# Designing a nanobody against an Hpt domain protein

The target is an Hpt domain protein from Candidatus Accumulibacter, possibly one domain of a larger chain. Its site spans helices and loops, mixing hydrophobic and polar side chains.

Target sequence: MDSIDSDADATPTFDPSIVQSLPMVADGSNPEFADRVLDMFTRNATTLLAAIDSAMQQGDAKALQRSAHTLKSSSATVGAMALSEKARDLEMRLRAGELPGTDWPQALRGAYDDFASALTRHRAAAEVAKAT

The binder is a 119-residue nanobody, which starts as: QVQLVESGGGLVQAGGTLKLSCAASGSTDNIALMAWYRQAPGKQRELVASIFGGELTYYADSVKGRFTISKDNAENTLYLRMNSLKPEDTAVYYCKAIVLSPGGPYDYWGQGTQVTVSS

The predicted pose of the binder on its target:
Amino acid sequence: MDSIDSDADATPTFDPSIVQSLPMVADGSNPEFADRVLDMFTRNATTLLAAIDSAMQQGDAKALQRSAHTLKSSSATVGAMALSEKARDLEMRLRAGELPGTDWPQALRGAYDDFASALTRHRAAAEVAKAT
Amino acid sequence: QVQLVESGGGLVQAGGTLKLSCAASGSTDNIALMAWYRQAPGKQRELVASIFGGELTYYADSVKGRFTISKDNAENTLYLRMNSLKPEDTAVYYCKAIVLSPGGPYDYWGQGTQVTVSS
């Protein structure tokens, strides 16, 4: 039934309005601060994804829960909302005592890759606009 | 919810130094940005300095080089060290926390602390 499972209201992969609403970006006094925030996030996120992989391999549920919590929060603050939702889902299941399935590292990396691709397209569009 | 309490304001002569503190309590896990704003008499509230993720700092041009923002993540306390104070820095200084979440950004403000710089 096509009308039942619409993704029309799906959580966005990258919402650039989040970092554009930062005060120094929004008022025009430091528009480049948004890119500094996004660069910090991409570095921190790849470290967290590696920590999640390691925690899964070691069966360390507490490390996994901490890393999922951090990824949820940091993703939301930069507008990586789909990734944040995936990390939240993992954190909630771990808090309920569920053991993660083998698909969780793949799901998180997929959501991160989608975000990274969206960010790259966003930056490329901004560079083209600036050159014209 | 987040509660913010500022302290450290007062009267100081031009060229002097003050250190403001802002203690954050409550649901502090999702604070993305903390900032100092100020409002001088008859003026609009303006951004002075901010810190994102406890690391990335921003300063308004009028205070760059004179003010230093920092945050103690263990204590959830934001600081503003103000050096080389000028009469133009006279204002009520407010602490702000921004929580970014799917329901939209939420702003939390302290009640402010008065800084008066005499000539």
């Amino acid at each position: 039934m096509d009308s039942i499972d619409s993704d029309a209201d799906a959580t966005p992969t990258f919402d650039p309005s989040i970092v554009q609403s930062l005060p120094m970006v929004a008022d025009g006094s430091n528009p480049e601060f948004a890119d500094r925030v996004l660069d910090m996030f991409t570095r921190n996120a790849t470290t967290l994804l590696a920590a999640i992989d390691s925690a899964m391999q070691q069966g360390d549920a507490k490390a996994l829960q901490r890393s999922a919590h951090t990824l949820k929060s940091s993703s939301a603050t930069v507008g990586a909302m789909a990734l944040s939702e995936k990390a939240r889902d993992l954190e909630m299941r771990l808090r309920a005592g569920e053991l993660p399935g083998t698909d969780w590292p793949q799901a998180l990396r997929g959501a991160y890759d989608d975000f990274a691709s969206a960010l790259t397209r966003h930056r490329a569009a901004a560079e083209v606009a600036k050159a014209t | 919810q987040v509660q913010l309490v500022e302290s450290g304001g007062g009267l100081v002569q031009a060229g002097g130094t003050l250190k403001l503190s802002c203690a954050a309590s409550g649901s502090t896990d999702n604070i993305a940005l903390m900032a100092w704003y100020r409002q001088a008499p008859g003026k609009q509230r303006e951004l002075v300095a901010s810190i994102f993720g406890g690391e990335l700092t921003y300063y308004a041009d009028s205070v760059k080089g004179r003010f230093t923002i920092s945050k103690d993540n263990a204590e959830n306390t934001l600081y503003l060290r103000m050096n080389s104070l000028k009469p133009e820095d006279t204002a009520v200084y407010y602490c702000k926390a921004i929580v970014l979440s799917p329901g939209g950004p939420y702003d939390y403000w302290g009640q402010g602390t008065q800084v008066t710089v005499s000539s």

Numbering runs sequentially along each chain, without an antibody scheme, and every substitution is in the binder. All structures and effects on binding here are computed predictions, not measurements. Each step modifies the best design so far, called the template.

## 1. Y58R

What happens when arginine replaces Tyr58 in CDR2?

Y58R is predicted to destabilize the complex. Tyr58 rests against target Met24, Asn30 and Phe33 and hydrogen-bonds to target Ser29, whereas the arginine cannot be placed reliably. A flat ring with a polar tip probably suits this mixed surface, and the tyrosine stays.

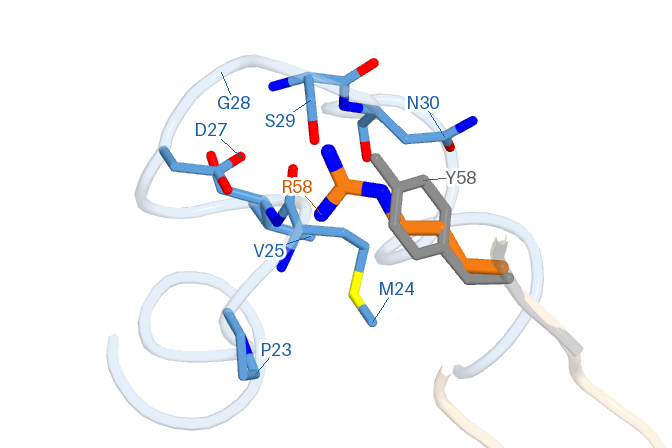
Y58R is overlaid on the template's pose near target Met24, Ser29 and Asn30, with the old side chain gray, the new one orange and target residues blue. The close-ups each come from a single predicted structure, whose polar contacts are dashed; the text goes by what most predictions agree on, which may be fewer bonds.

## 2. I98R

How does arginine fare in place of Ile98 in CDR3?

I98R is predicted to stabilize the complex greatly, and it enters the template. Ile98 lies against target Pro23, while Arg98 hydrogen-bonds to both the backbone and side chain of target Ser21. Its reach and multiple donor groups likely make this double contact possible.

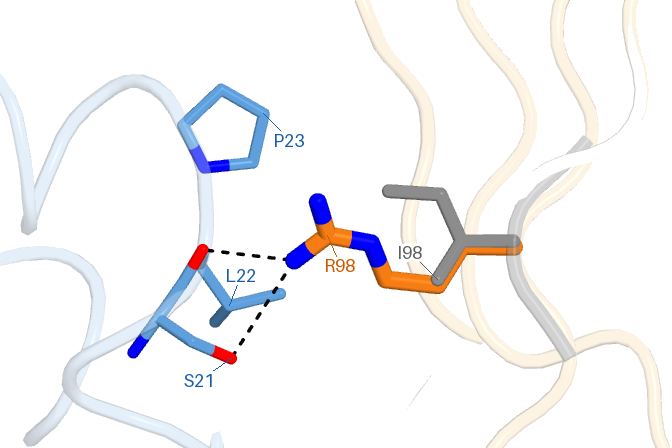
I98R is shown beside target Ser21, Leu22 and Pro23.

## 3. E55S and L56Y

What follows from changing two CDR2 neighbors at once?

Together, E55S and L56Y are predicted to destabilize the complex strongly, so neither is kept. In the template, Glu55 touches target Met40, and Leu56 nestles among target Phe33, Arg36, Val37 and Met40. Neither replacement has a dependable modelled position, and their effects cannot be separated.

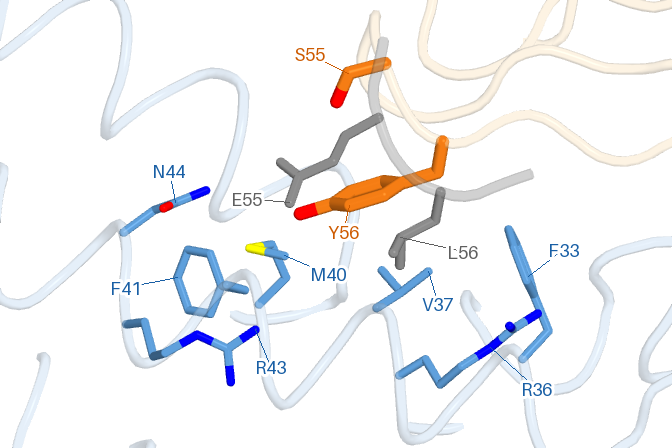
E55S and L56Y appear with target Phe33, Arg36, Val37, Met40 and Arg43.

## 4. L56M

Can methionine stand in for Leu56?

Strong destabilization is predicted for L56M, and leucine remains. Its contacts with target Phe33, Arg36, Val37 and Met40 give way to an uncertain placement. Both residues are hydrophobic, which suggests that this patch also selects for shape, perhaps a compact, branched one.

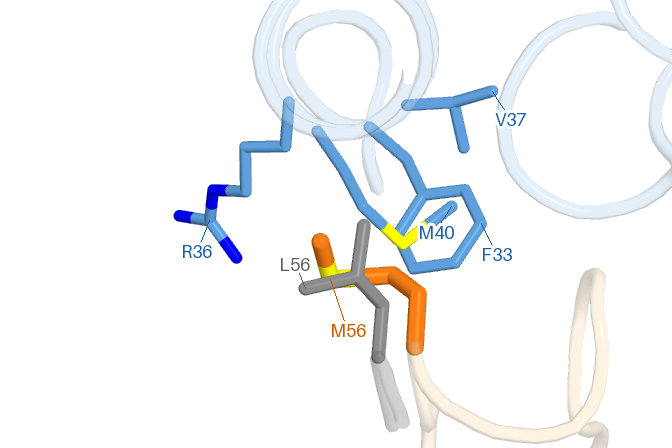
L56M is shown among target Phe33, Arg36, Val37 and Met40.

## 5. L100S

What does a small polar residue do at CDR3 position 100?

L100S is predicted to stabilize the complex and is carried forward. Like leucine, serine touches target Ala76 and Thr77, but it adds a hydrogen bond to the latter's backbone. Binder Leu47 also gains contact with target Pro23. The new bond, the reduced bulk or both may contribute.

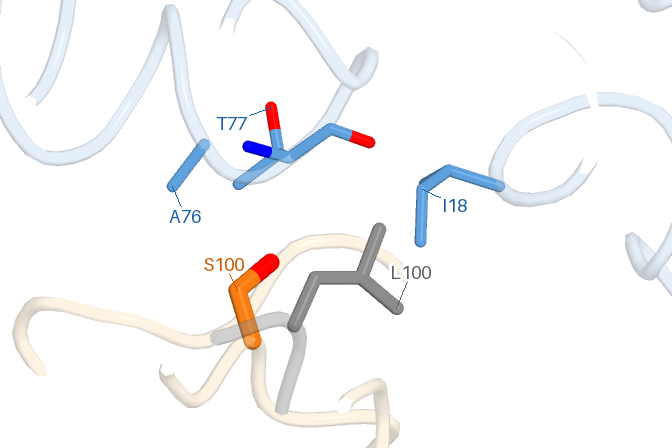
L100S appears near target Ile18, Ala76 and Thr77.

## 6. R98T

Can threonine, another hydrogen-bond donor, take over from Arg98?

R98T is predicted to destabilize the complex sharply and is dropped. Both bonds to target Ser21 disappear, and threonine makes no consistent target contact, probably because it is too short. Elsewhere, binder Leu33 gains target Leu22, while binder Ser100 loses target Ala76.

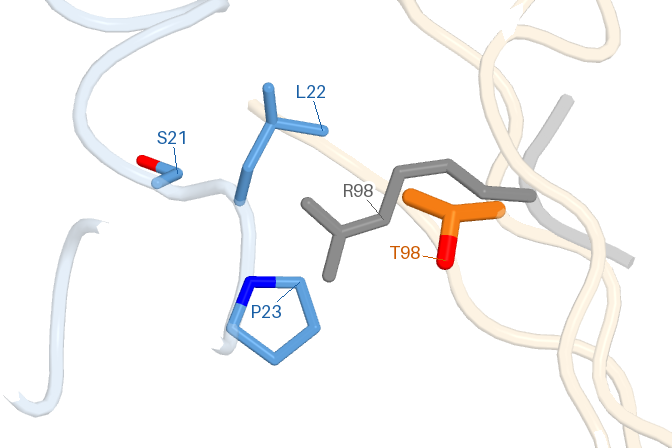
R98T is drawn with target Ser21, Leu22 and Pro23.

## 7. E55W and L56I

How do tryptophan at 55 and isoleucine at 56 work together?

The prediction for E55W with L56I is a large destabilization, leaving the template unchanged. There, Glu55 touches target Met40 and forms a salt bridge with target Arg43, while Leu56 occupies its usual patch. Tryptophan cannot supply that charge, but both new residues are placed too uncertainly for contacts to explain the result.

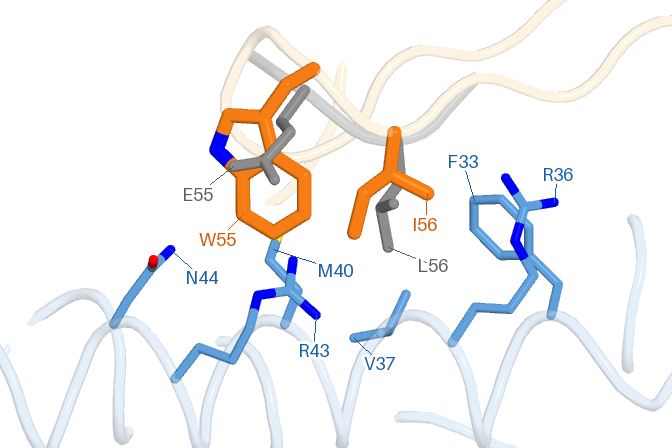
E55W and L56I are overlaid on the template's pose near target Phe33, Arg36, Val37, Met40 and Arg43.

## 8. R98D

What if the charge at position 98 is reversed?

R98D is predicted to destabilize the complex severely, so arginine stays. In place of Arg98's bonds to target Ser21, the model offers no trustworthy arrangement. Aspartate is short and lacks arginine's donor groups, so charge need not be the only cause.

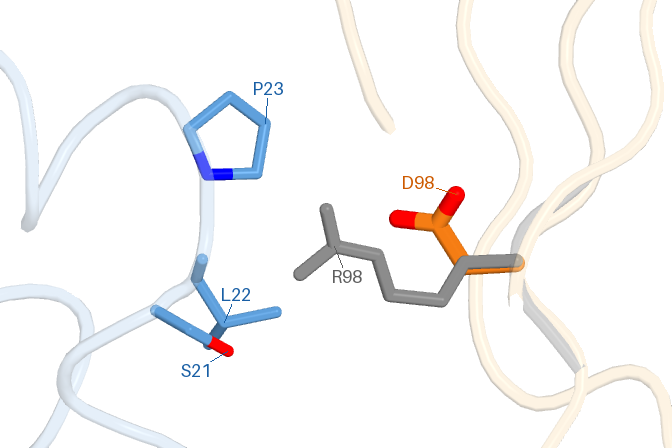
R98D is overlaid on the template's pose beside target Ser21, Leu22 and Pro23.

## 9. R98A

What comes of trimming Arg98 to alanine?

With R98A, the complex is predicted to be greatly destabilized, and the template stands. Alanine loses the bonds to target Ser21 and finds no lasting partner. Binder Ser100 also stops packing against target Ala76 and Thr77, although it gains a bond to the Ala76 backbone. Since alanine adds neither bulk nor charge, the loss of arginine's interactions is the likely cause.

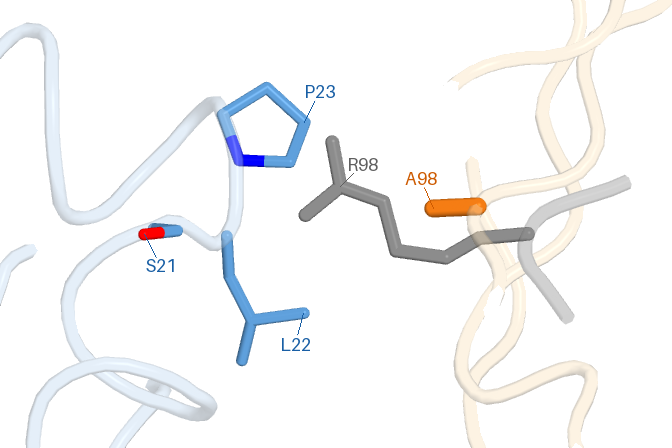
R98A appears alongside target Ser21, Leu22 and Pro23.

## 10. A32E and L56I

How does glutamate in CDR1 combine with isoleucine at 56?

A32E and L56I are jointly predicted to destabilize the complex and are set aside. Glu32 touches target Thr77 as alanine does, and Ile56 keeps leucine's partners. However, binder Leu47 loses target Pro23, and binder Ser100 loses target Ala76. The fit may shift, though neither substitution can be singled out.

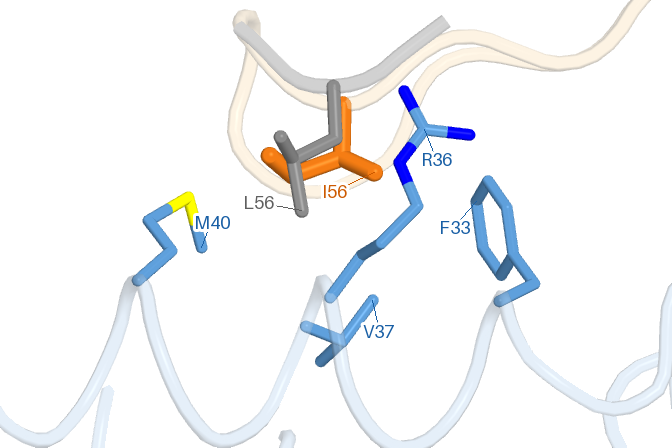
L56I is shown with target Phe33, Arg36, Val37 and Met40.

## 11. E55Y and R98Q

What happens when neutral residues replace Glu55 and Arg98?

Pairing E55Y with R98Q is predicted to destabilize the complex, so both charges stay. Tyr55 gives up the contact with target Met40 and the salt bridge to target Arg43. Gln98 still bonds to the side chain of target Ser21, but no longer to its backbone. Losses at either position could matter.

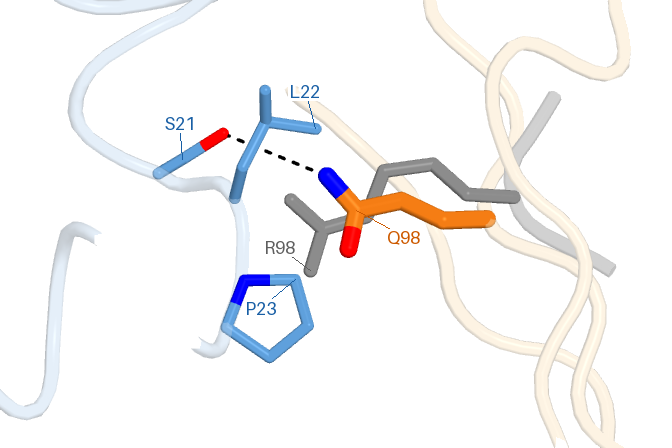
R98Q is drawn near target Ser21, Leu22 and Pro23.

## 12. F52Y

What does adding a hydroxyl to Phe52 in CDR2 do?

F52Y is predicted to destabilize the complex and is not retained. Phe52 sits among target Leu22, Phe33, Val37, Met40, Thr77 and Val78. Tyrosine hydrogen-bonds to that threonine but loses Leu22 and Val78, and binder Leu33 parts from target Pro23. The bond apparently cannot repay the disturbed packing in this largely nonpolar pocket.

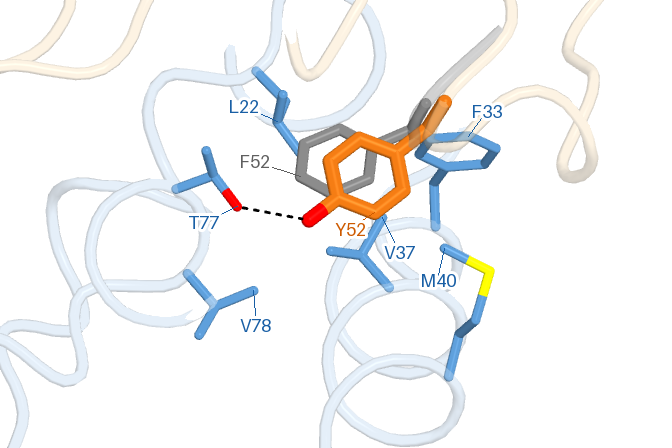
F52Y appears among target Leu22, Phe33, Val37, Met40, Thr77 and Val78.

## 13. A32Y and S100V

How does tyrosine at 32 pair with valine at 100?

A32Y and S100V together are predicted to stabilize the complex, and both join the template. Tyr32 keeps alanine's contact with target Thr77. Val100 touches target Ala76 but gives up serine's packing and hydrogen bond with target Thr77, so that bond appears dispensable here. Binder Leu33 gains target Leu22, while binder Phe52 loses target Thr77 and Val78. These mixed changes do not clearly explain the gain, and neither substitution is tested alone.

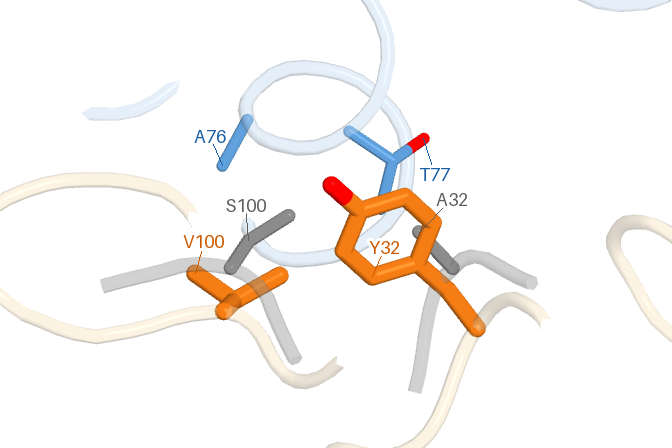
A32Y and S100V are shown with target Ala76 and Thr77.

## 14. S50F

What does a large aromatic ring do at CDR2 position 50?

S50F is predicted to destabilize the complex strongly and is discarded. Ser50 only grazes target Met24, whereas phenylalanine presses against target Leu22, Met24 and Phe33. Meanwhile, binder Leu33, Leu47 and Phe52 lose target Pro23, Met24 and Leu22, respectively. Despite added contacts with target Thr77 elsewhere, the ring seems to crowd out useful packing.

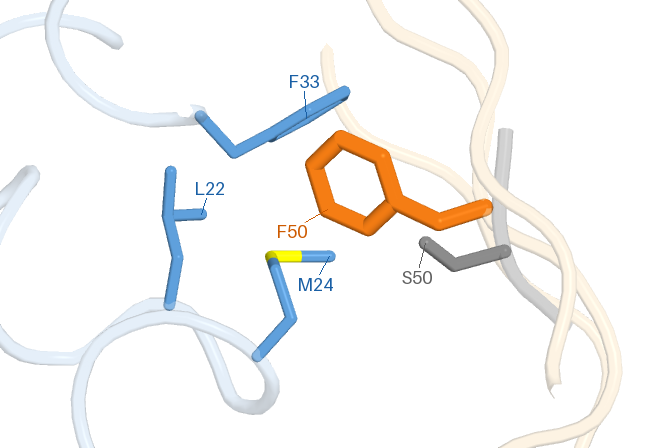
S50F appears beside target Leu22, Met24 and Phe33.

## 15. S50A and T57A

Do the hydroxyls of binder Ser50 and Thr57 matter?

S50A with T57A is predicted to leave stability about the same, and the template is unchanged. Ala50, like serine, just brushes target Met24. Position 57 hydrogen-bonds to target Arg36 through its own backbone, which presumably explains why alanine preserves the bond.

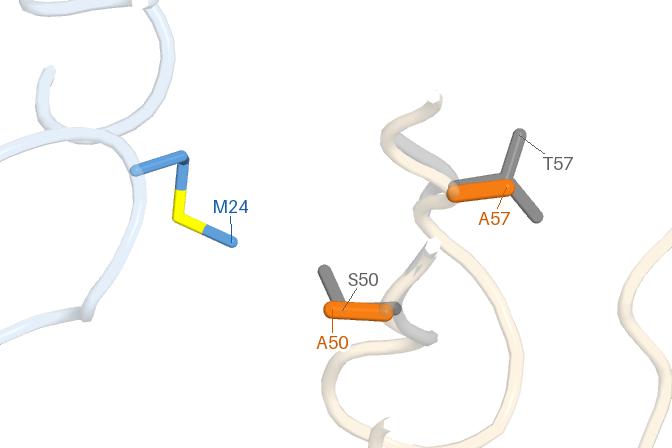
S50A and T57A are drawn with target Met24.

## 16. F52V and R98Q

What results from shorter side chains at both 52 and 98?

F52V plus R98Q is predicted to destabilize the complex greatly, and neither is adopted. Of Phe52's target partners, Leu22, Phe33, Val37 and Met40, valine retains only Val37. Gln98 merely skims target Ser21, without arginine's bonds, and binder Thr57 loses its bond to target Arg36. New contacts from binder Tyr32 and Val100 to target Ile18 apparently fail to compensate.

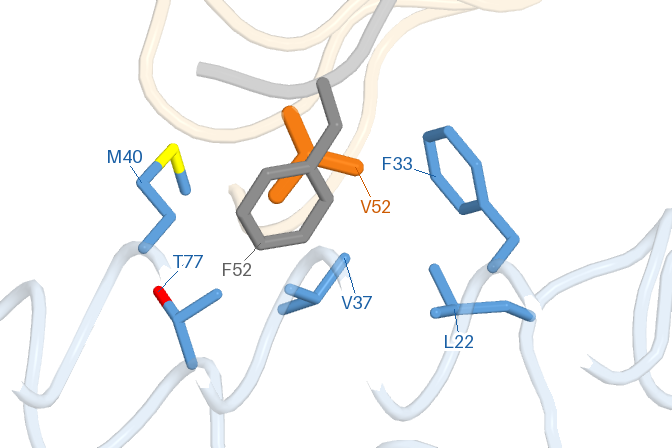
F52V is shown among target Leu22, Phe33, Val37, Met40 and Thr77.

## What this target wants from a binder

The best design comes from step 13. It carries A32Y, I98R and L100V relative to the start and is predicted to form a far more stable complex, with a confidently modelled interface.

Final sequence: QVQLVESGGGLVQAGGTLKLSCAASGSTDNIYLMAWYRQAPGKQRELVASIFGGELTYYADSVKGRFTISKDNAENTLYLRMNSLKPEDTAVYYCKARVVSPGGPYDYWGQGTQVTVSS

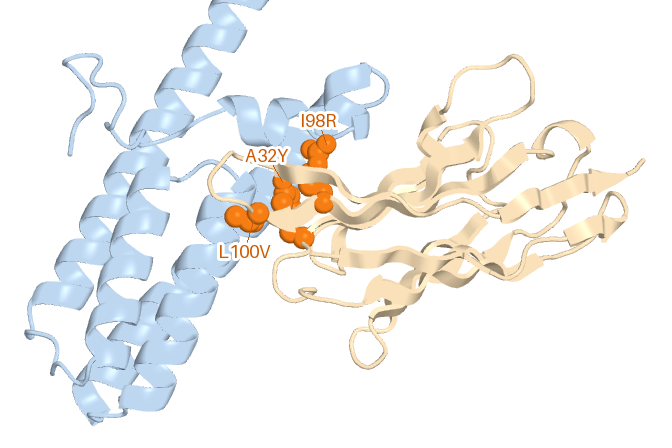
The whole final complex shows the target in pale blue and the binder in pale orange, with side chains that differ from the start as orange spheres.

The predictions favor a hydrophobic CDR2 core, with Phe52 and Leu56 against target Phe33, Val37 and Met40. Beside them, binder Tyr58 combines ring packing with a hydrogen bond to target Ser29, while binder Leu33 and Leu47 cover the target stretch from Leu22 to Met24. At binder position 98, they favor a long hydrogen-bond donor, and only arginine among the residues tried engages both backbone and side chain of target Ser21.

Near target Ala76 and Thr77, the models prefer something smaller than leucine at binder position 100, with valine alongside Tyr32 faring best. Binder Glu55 is prudent to keep, though it is never changed alone. The predictions argue against bulk at binder position 50, a hydroxyl on Phe52, methionine at 56, arginine at 58 and short side chains at 98. They also suggest weighing every new contact against the packing it displaces.